# Redesigning an antibody against a MoaD/ThiS family protein

The target is a MoaD/ThiS family protein from Bacteroidota: MKIHVLTFGVINEIISDNNFEVESACTVLQLRNYLNTHHTALMELPYLIAVNNAIAPEQLILDAEDEIALLPPFSGG

The starting antibody Fv, each chain numbered sequentially: VH: EVQLVQSGAEVKEPGSSVKVSCKASGGSLSRYAYSWVRQAPGQGLEWMGVIIPIAGITNYAQKFQGRVTITADESTTTVYMELSSLRSDDTALYYCARLNFNYSSSESEDERKRPWGQGTLVTVSS VL: AIRMTQSPSSLSASVGDRVTITCRASQSVYSVLNWYQQKPGKAPKVLIYGASKLESGVPSRFSGSGSGTDFTLTISRLQPEDFATYYCQQNVGLVGSFGGGTKVEIK

In silico complex, binder last:
Amino acid sequence: MKIHVLTFGVINEIISDNNFEVESACTVLQLRNYLNTHHTALMELPYLIAVNNAIAPEQLILDAEDEIALLPPFSGG
Amino acid sequence: EVQLVQSGAEVKEPGSSVKVSCKASGGSLSRYAYSWVRQAPGQGLEWMGVIIPIAGITNYAQKFQGRVTITADESTTTVYMELSSLRSDDTALYYCARLNFNYSSSESEDERKRPWGQGTLVTVSS
Amino acid sequence: AIRMTQSPSSLSASVGDRVTITCRASQSVYSVLNWYQQKPGKAPKVLIYGASKLESGVPSRFSGSGSGTDFTLTISRLQPEDFATYYCQQNVGLVGSFGGGTKVEIK
Repeated sequence: MKIHVLTFGVINEIISDNNFEVESACTVLQLRNYLNTHHTALMELPYLIAVNNAIAPEQLILDAEDEIALLPPFSGG
Repeated sequence: EVQLVQSGAEVKEPGSSVKVSCKASGGSLSRYAYSWVRQAPGQGLEWMGVIIPIAGITNYAQKFQGRVTITADESTTTVYMELSSLRSDDTALYYCARLNFNYSSSESEDERKRPWGQGTLVTVSS
Repeated sequence: AIRMTQSPSSLSASVGDRVTITCRASQSVYSVLNWYQQKPGKAPKVLIYGASKLESGVPSRFSGSGSGTDFTLTISRLQPEDFATYYCQQNVGLVGSFGGGTKVEIK
């Protein structure tokens, strides 16, 4: 299954290829583990995974049509 | 340069709603987050919620969940906060603020700024 | 929710003093912590972001340190314009919890 992730802020400097091949029935947790393993700088960054405009629970199963975003922490009020 | 300009002071009755606007003068709302923070007279800063306009994501402090709604209008580069079921302890100065994604050193100085609006006084009569 | 405990709630100091303000998080916020200065009748002004990074235009007498749960703002030589209230804020999890503030007053 091919997925595309939107990246923001500092994550744009960590991830250069936003397209990933993942297992069918991949969960949000499995995606996080994949990303952290392949981009170890993410392990030190408390980023969130959003799916279809909402912060996603870890057990959510991803679909190829899903809009996936990686959100680093903000700075500011 | 980026400025956040808020709507004027309001006096409201208990049980009513208020909608405060926050216009960003620096062009698009994209690639930023915007928060609302209030400060009751003589009190500290209280975080209310955030919006990420390009992602369509909002998050609210538990205290305000169900009463607060934060929205954005890209065409007018304006962010809004609406607080419903007002009571006297909602009397406060309400600020909007722009948040940065901790972006790379290639950002311009204006893109890195974290401005606050001037504040909007909302008084709820008792 | 992550609770931010700031201390002291107030302090008295003289011009030239070294001032230290602490902020403690109920769980790790990594280095995702900001420091603000607020003067009466004004919006807060960011001093430090990312726990230790100095905002552009902020004097170098301001510094931040710490990570995880324990953070410090230091003013190395207090100036007359530094008498204000200071706040910490964490930005983990799309939340922006503030500490209770520290009022720095003239001794």

All structures and effects described here are computed predictions; no binding was measured.

## Round 1: heavy-chain Ser105Pro

Predicted affinity is essentially unchanged with Ser105Pro in CDR-H3, so the starting design stays. Serine only grazes the target's Glu13 and proline makes no lasting contact, suggesting little depends on this side chain.

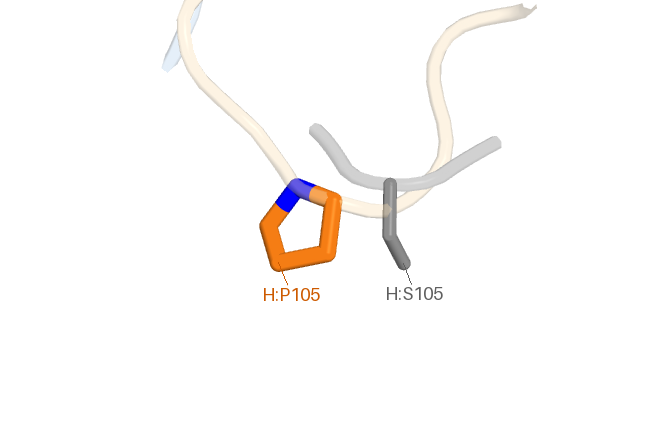
Heavy-chain Ser105Pro, with no target residue close enough to draw; close-ups show old side chains gray, new ones orange and target residues blue. Here and below, any dashes link polar atoms that lie close in one sampled model; the text counts only contacts that most of the models share.

## Round 2: heavy-chain Arg31Tyr/Phe101Ile

Arg31Tyr/Phe101Ile is predicted to bind about as well and is not kept. Neither residue at CDR-H1 position 31 holds a target contact. In CDR-H3, Phe101 lies against the target's Phe8, Pro72 and Phe74, while the smaller isoleucine reaches only Phe74. The contacts don't explain why this costs nothing overall.

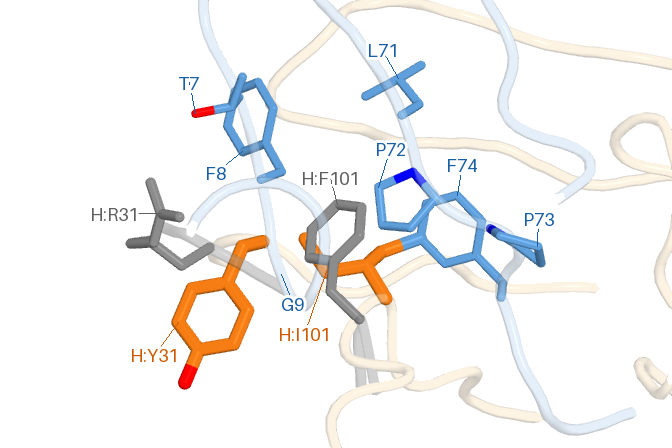
Heavy-chain Arg31Tyr/Phe101Ile, with target Phe8, Pro72 and Phe74.

## Round 3: heavy-chain Asn102Gln, light-chain Gly93Asp

With Asn102Gln/Gly93Asp, predicted affinity increases sharply, giving a new best design so far. In CDR-H3, Asn102 only brushes the target's Val10 and Pro73. The longer glutamine rests against Pro73, and its backbone hydrogen-bonds with the backbones of both. CDR-L3 position 93 skims target Leu48 before and after. A better-seated CDR-H3 is a plausible cause, though neither substitution is tested alone.

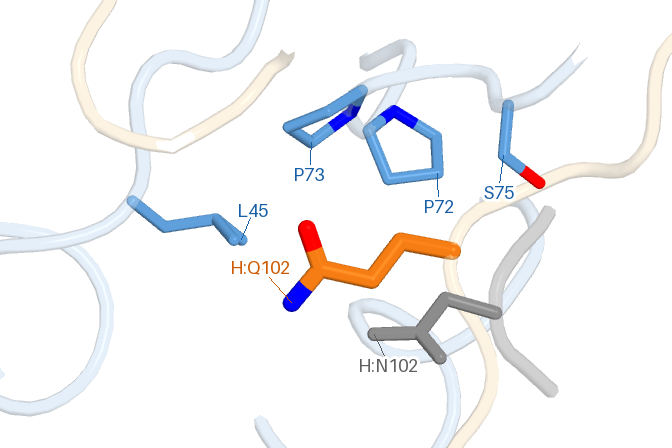
Heavy-chain Asn102Gln, with target Leu45, Pro72, Pro73 and Ser75.

## Round 4: heavy-chain Ile57Gln

Ile57Gln, in CDR-H2, is predicted to bind worse and is dropped. Isoleucine covers the target's Ala50, Asn53 and Leu71, whereas glutamine touches only Ile55. A flexible polar side chain probably suits this largely hydrophobic patch poorly.

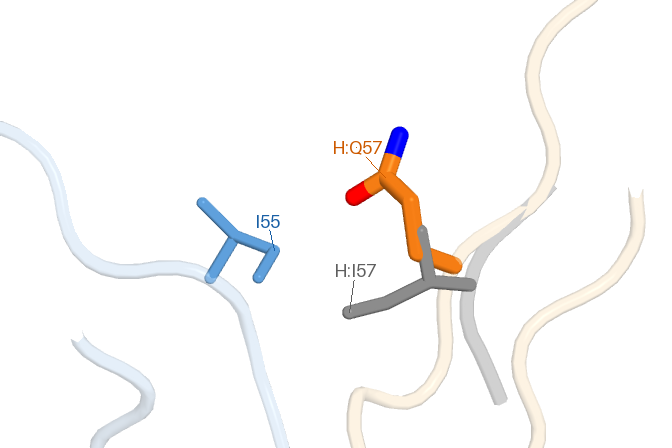
Heavy-chain Ile57Gln near target Ile55, with the old binder laid onto the new pose.

## Round 5: heavy-chain Ile54Leu

Swapping isomers with Ile54Leu leaves predicted affinity about level, and isoleucine stays. At this CDR-H2 position, leucine keeps the contact with target Phe8 and adds Leu6. Either hydrophobic shape seems adequate.

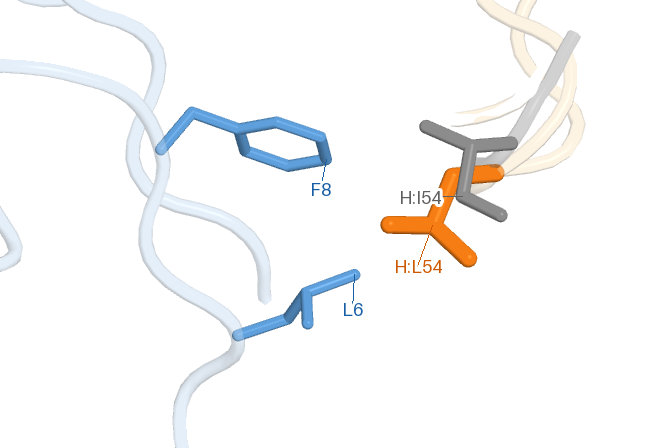
Heavy-chain Ile54Leu, with target Leu6 and Phe8.

## Round 6: heavy-chain Ala33Met, light-chain Leu94Phe

Predicted affinity decreases with Ala33Met/Leu94Phe, which is set aside. CDR-H1 position 33 touches target Phe74 either way. In CDR-L3, Leu94 also meets Phe74, and phenylalanine extends to target Leu48, Ile55 and Leu71. Meanwhile, heavy-chain Gln102 loses its hydrogen bond to target Val10. The added bulk may disturb the fit despite touching more surface.

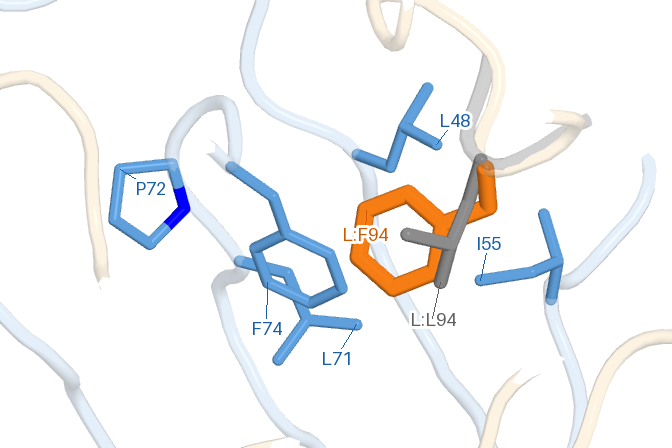
Light-chain Leu94Phe, with target Leu48, Ile55, Leu71 and Phe74.

## Round 7: heavy-chain Ser35Tyr/Phe101Leu

Ser35Tyr/Phe101Leu is predicted to bind much more weakly and is discarded. Ser35, in CDR-H1, hydrogen-bonds to the backbone of Gly77, the target's last residue. Tyrosine loses that bond, as does heavy-chain Trp47, and the pose shifts. Leu101 retains target Phe8 and Phe74 but loses Gly9 and Pro72. Since isoleucine was tolerated at 101, a bulky tyrosine displacing the target's tail is the likelier cause.

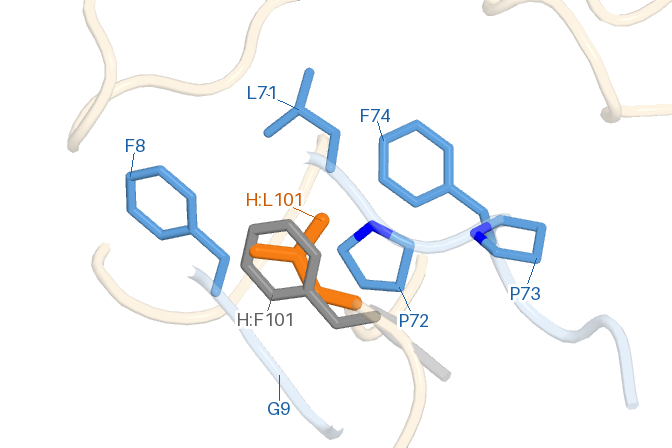
Heavy-chain Phe101Leu, with target Phe8, Gly9, Pro72 and Phe74.

## Round 8: light-chain Tyr49Leu/Leu94Phe

The Tyr49Leu/Leu94Phe variant is predicted to bind worse and is not retained. Framework position 49 touches target Ser75 with either side chain, and Phe94 again spreads from target Phe74 to Leu48, Ile55 and Leu71. Both pairs containing Phe94 fall short, hinting that the ring is too large, although its partners could contribute.

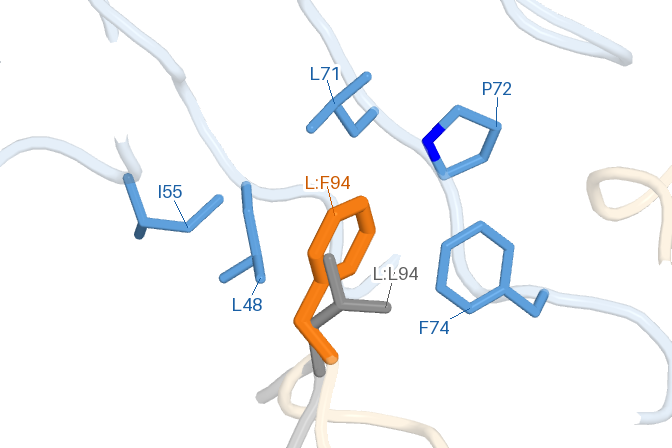
Light-chain Leu94Phe, with target Leu48, Ile55, Leu71, Pro72 and Phe74.

## Round 9: heavy-chain Ile52Asp/Arg114Gly

Ile52Asp/Arg114Gly brings a large decrease in predicted affinity and is dropped. In CDR-H2, Ile52 sits against the target's Leu71 and Phe74; aspartate loses Leu71 and puts a charge beside the aromatic ring. In CDR-H3, glycine gives up Arg114's hydrogen bond to target Ser75 and its contact with Ser75 and Gly76. Either change could be costly.

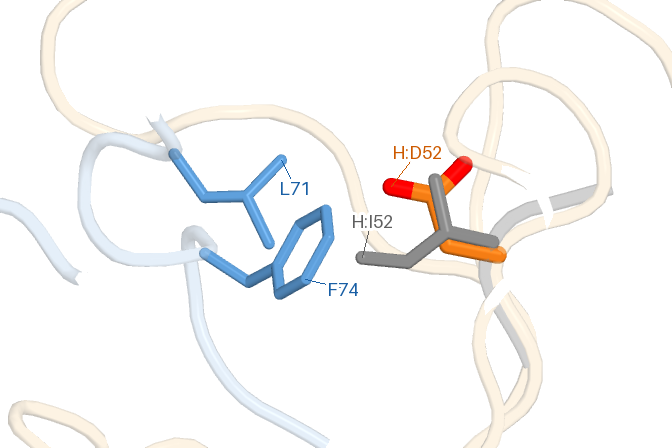
Heavy-chain Ile52Asp, with target Leu71 and Phe74.

## Round 10: light-chain Gln89His

With Gln89His in CDR-L3, the antibody is predicted to bind more weakly, so glutamine stays. Its amide hydrogen-bonds to the backbone of target Gly77. Histidine still touches Gly77 without that bond, and heavy-chain Trp47 loses its own. The stiffer ring apparently cannot reproduce the amide's bonding geometry.

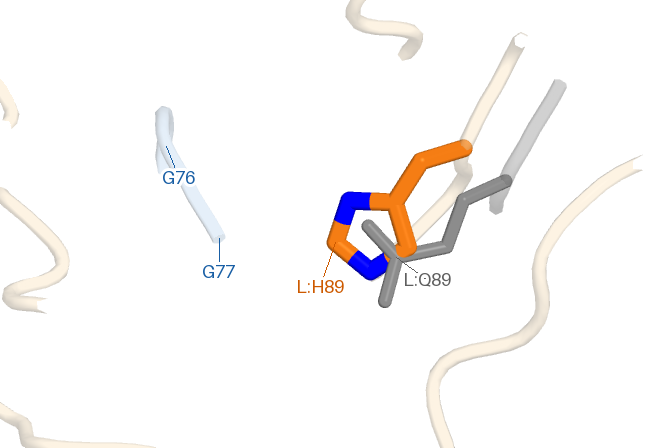
Light-chain Gln89His, with target Gly76 and Gly77.

## Round 11: heavy-chain Ala55Asn, light-chain Tyr30Ser

Predicted affinity decreases steeply for Ala55Asn/Tyr30Ser, and neither is kept. CDR-H2 position 55 trades contact with target Phe8 for a backbone hydrogen bond to Asn53, while heavy-chain Ile57 loses target Leu71. In CDR-L1, serine still touches target Pro46 but offers far less surface than tyrosine. Reduced hydrophobic packing at either site could be responsible.

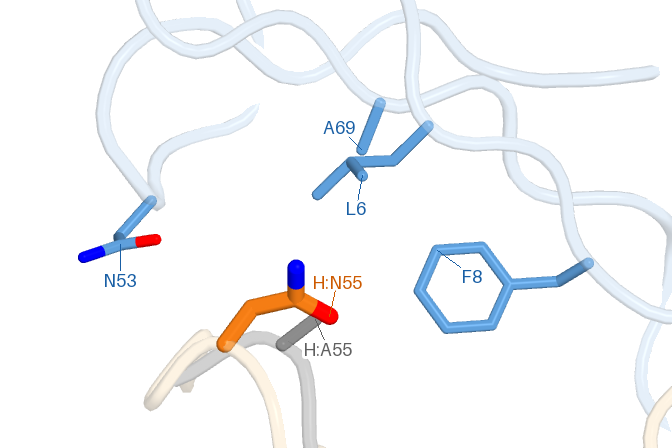
Heavy-chain Ala55Asn, with target Leu6, Phe8, Asn53 and Ala69.

## Round 12: heavy-chain Ala33Leu/Leu99Met

Ala33Leu/Leu99Met makes no real difference to predicted affinity and is not adopted. Leu33 touches target Phe74 as alanine did. In CDR-H3, Met99 keeps leucine's contacts with target Phe74, Gly76 and Gly77 and adds Ser75. Position 33 appears to have some room, which points further toward light-chain Phe94 as the problem in round 6.

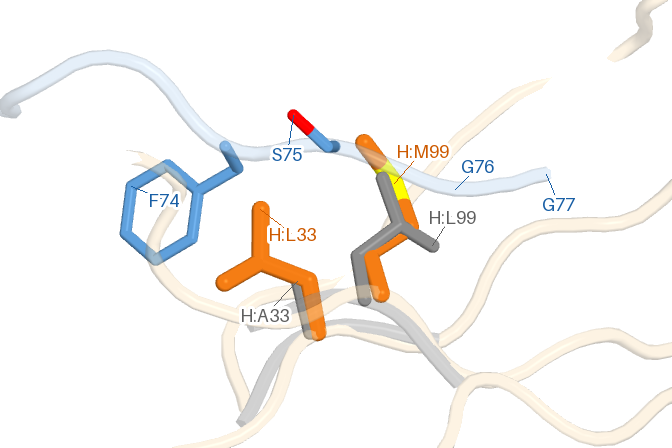
Heavy-chain Ala33Leu/Leu99Met, with target Phe74 through Gly77.

## Round 13: heavy-chain Ile52Pro/Ala97Leu

The antibody is predicted to bind far worse with Ile52Pro/Ala97Leu, so both are discarded. Proline loses Ile52's contacts with target Leu71 and Phe74. At the base of CDR-H3, leucine loses Ala97's contact with target Gly77, and heavy-chain Ser35 and Trp47 no longer hydrogen-bond to that glycine. The pair probably both uncovers the hydrophobic patch and crowds the tail.

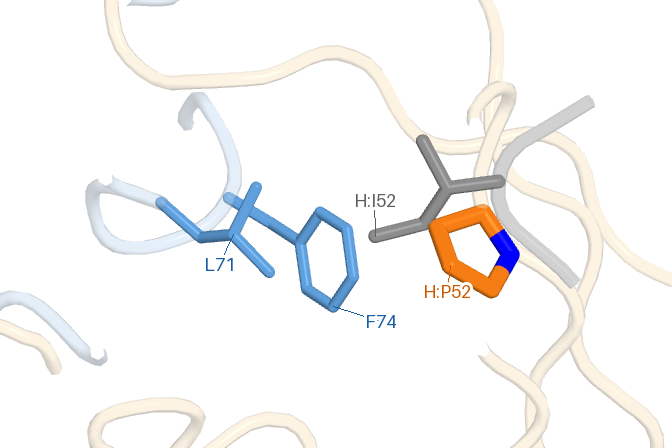
Heavy-chain Ile52Pro, with target Leu71 and Phe74.

## Round 14: heavy-chain Ile57Val

Ile57Val is predicted to bind more tightly and becomes the best design so far. One carbon shorter, valine gives up target Ala50 but keeps Asn53 and Leu71. Together with the glutamine result, this suggests a preference for a compact hydrophobic side chain, though the contacts alone don't explain the gain.

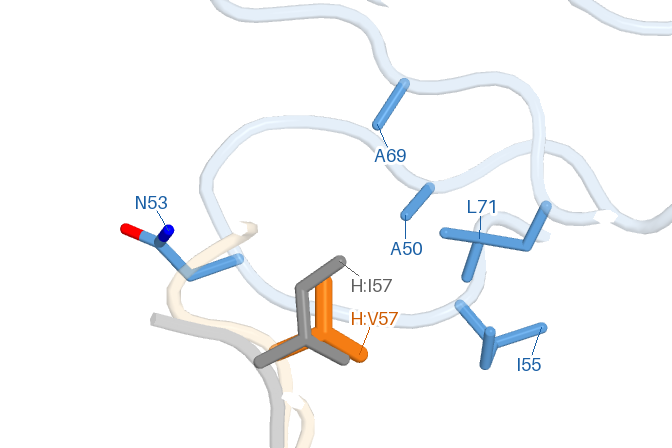
Heavy-chain Ile57Val, with target Ala50, Asn53 and Leu71.

## Round 15: heavy-chain Gly56Gln, light-chain Asn91Leu

Gly56Gln/Asn91Leu causes a marked decrease in predicted affinity and is left behind. CDR-H2 position 56 keeps its backbone hydrogen bond to target Asn53. In CDR-L3, Asn91 only grazes target Phe74 and Gly76, while leucine presses against Phe74. Heavy-chain Ser35 and Trp47 lose their bonds to target Gly77, so leucine may be unseating the tail, though its effect isn't isolated.

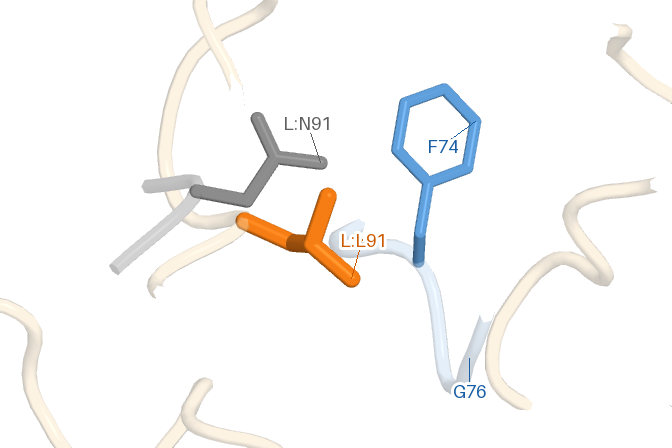
Light-chain Asn91Leu, with target Phe74 and Gly76.

## Round 16: heavy-chain Gly56Asn/Glu107Ser

Predicted affinity increases with Gly56Asn/Glu107Ser, now the best design so far. Asn56 preserves the backbone bond to target Asn53 and also nestles against it. CDR-H3 position 107 has no stable contact before or after, but nearby Tyr103 gains target Val10 and Leu45, while Gln102 loses its Val10 bond. Added packing at either loop may account for the gain.

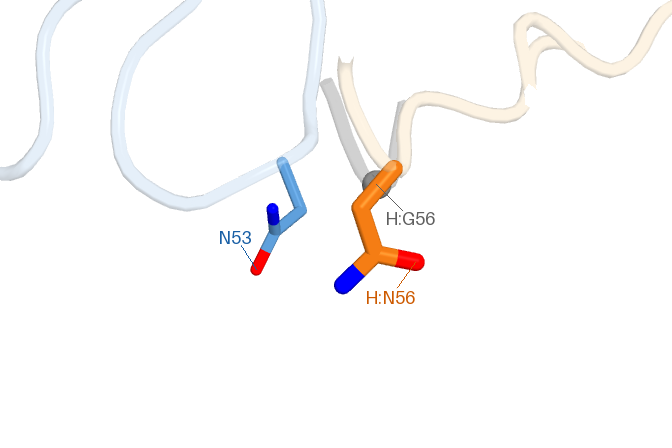
Heavy-chain Gly56Asn, with target Asn53.

## Round 17: heavy-chain Ala97Val, light-chain Gln89Leu

Ala97Val/Gln89Leu is predicted to bind much worse and is not kept. Val97 still touches target Gly77, but Leu89 cannot make glutamine's hydrogen bond and scarcely reaches that glycine. Heavy-chain Ser35 loses its bond too. As with histidine, losing the amide probably matters, and valine may add crowding.

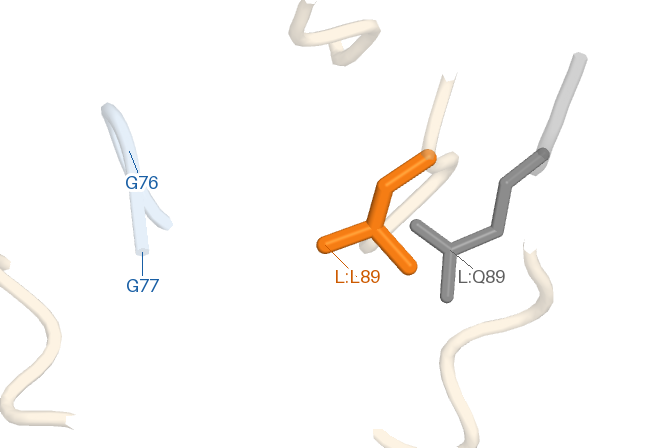
Light-chain Gln89Leu, with target Gly76 and Gly77.

## What this target wants

The best design overall, from round 16, carries heavy-chain Gly56Asn/Ile57Val/Asn102Gln/Glu107Ser and light-chain Gly93Asp. It is predicted to bind far better than the start, with a confidently modelled interface.

Final sequence: VH: EVQLVQSGAEVKEPGSSVKVSCKASGGSLSRYAYSWVRQAPGQGLEWMGVIIPIANVTNYAQKFQGRVTITADESTTTVYMELSSLRSDDTALYYCARLNFQYSSSSSEDERKRPWGQGTLVTVSS VL: AIRMTQSPSSLSASVGDRVTITCRASQSVYSVLNWYQQKPGKAPKVLIYGASKLESGVPSRFSGSGSGTDFTLTISRLQPEDFATYYCQQNVDLVGSFGGGTKVEIK

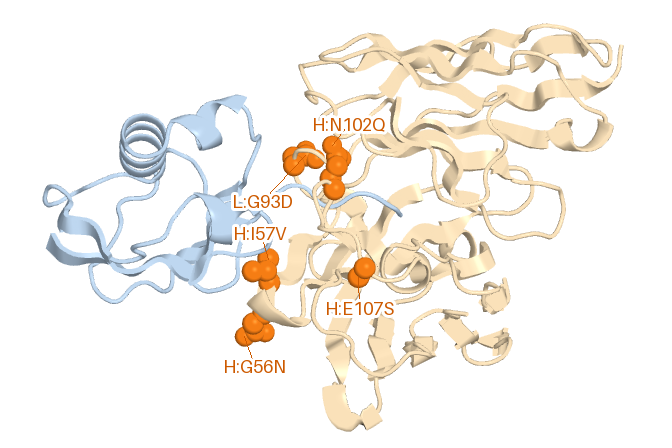
The final complex, with the target pale blue, the binder pale orange and side chains that differ from the start as orange spheres.

Above all, the predictions favor a snug pocket for the target's Ser75–Gly77 tail. Glycine offers only backbone to grip, which suits the hydrogen bonds from heavy-chain Ser35 and light-chain Asn34, Tyr36 and Gln89. Heavy-chain Arg114 bonds to target Ser75, while small Ala97 and hydrophobic Leu99 line the pocket.

Over the target's Phe8, Leu71 and Phe74, the predictions favor hydrophobic side chains: heavy-chain Ile52, isoleucine or leucine at 54, Ala55, a compact Val57, and phenylalanine or isoleucine at 101. Around this patch, the favored design sets heavy-chain Asn56 against target Asn53, heavy-chain Gln102 and Tyr103 against target Pro73, and light-chain Tyr30 against target Pro46.

The changes to avoid, though mostly tested in pairs, are added bulk at heavy-chain 35 and 97 or light-chain 91 and 94, loss of the light-chain Gln89 amide, polar residues at heavy-chain 52, 55 or 57, and proline at 52. Touching more of this target does not reliably increase predicted affinity; keeping its tail seated appears to matter more.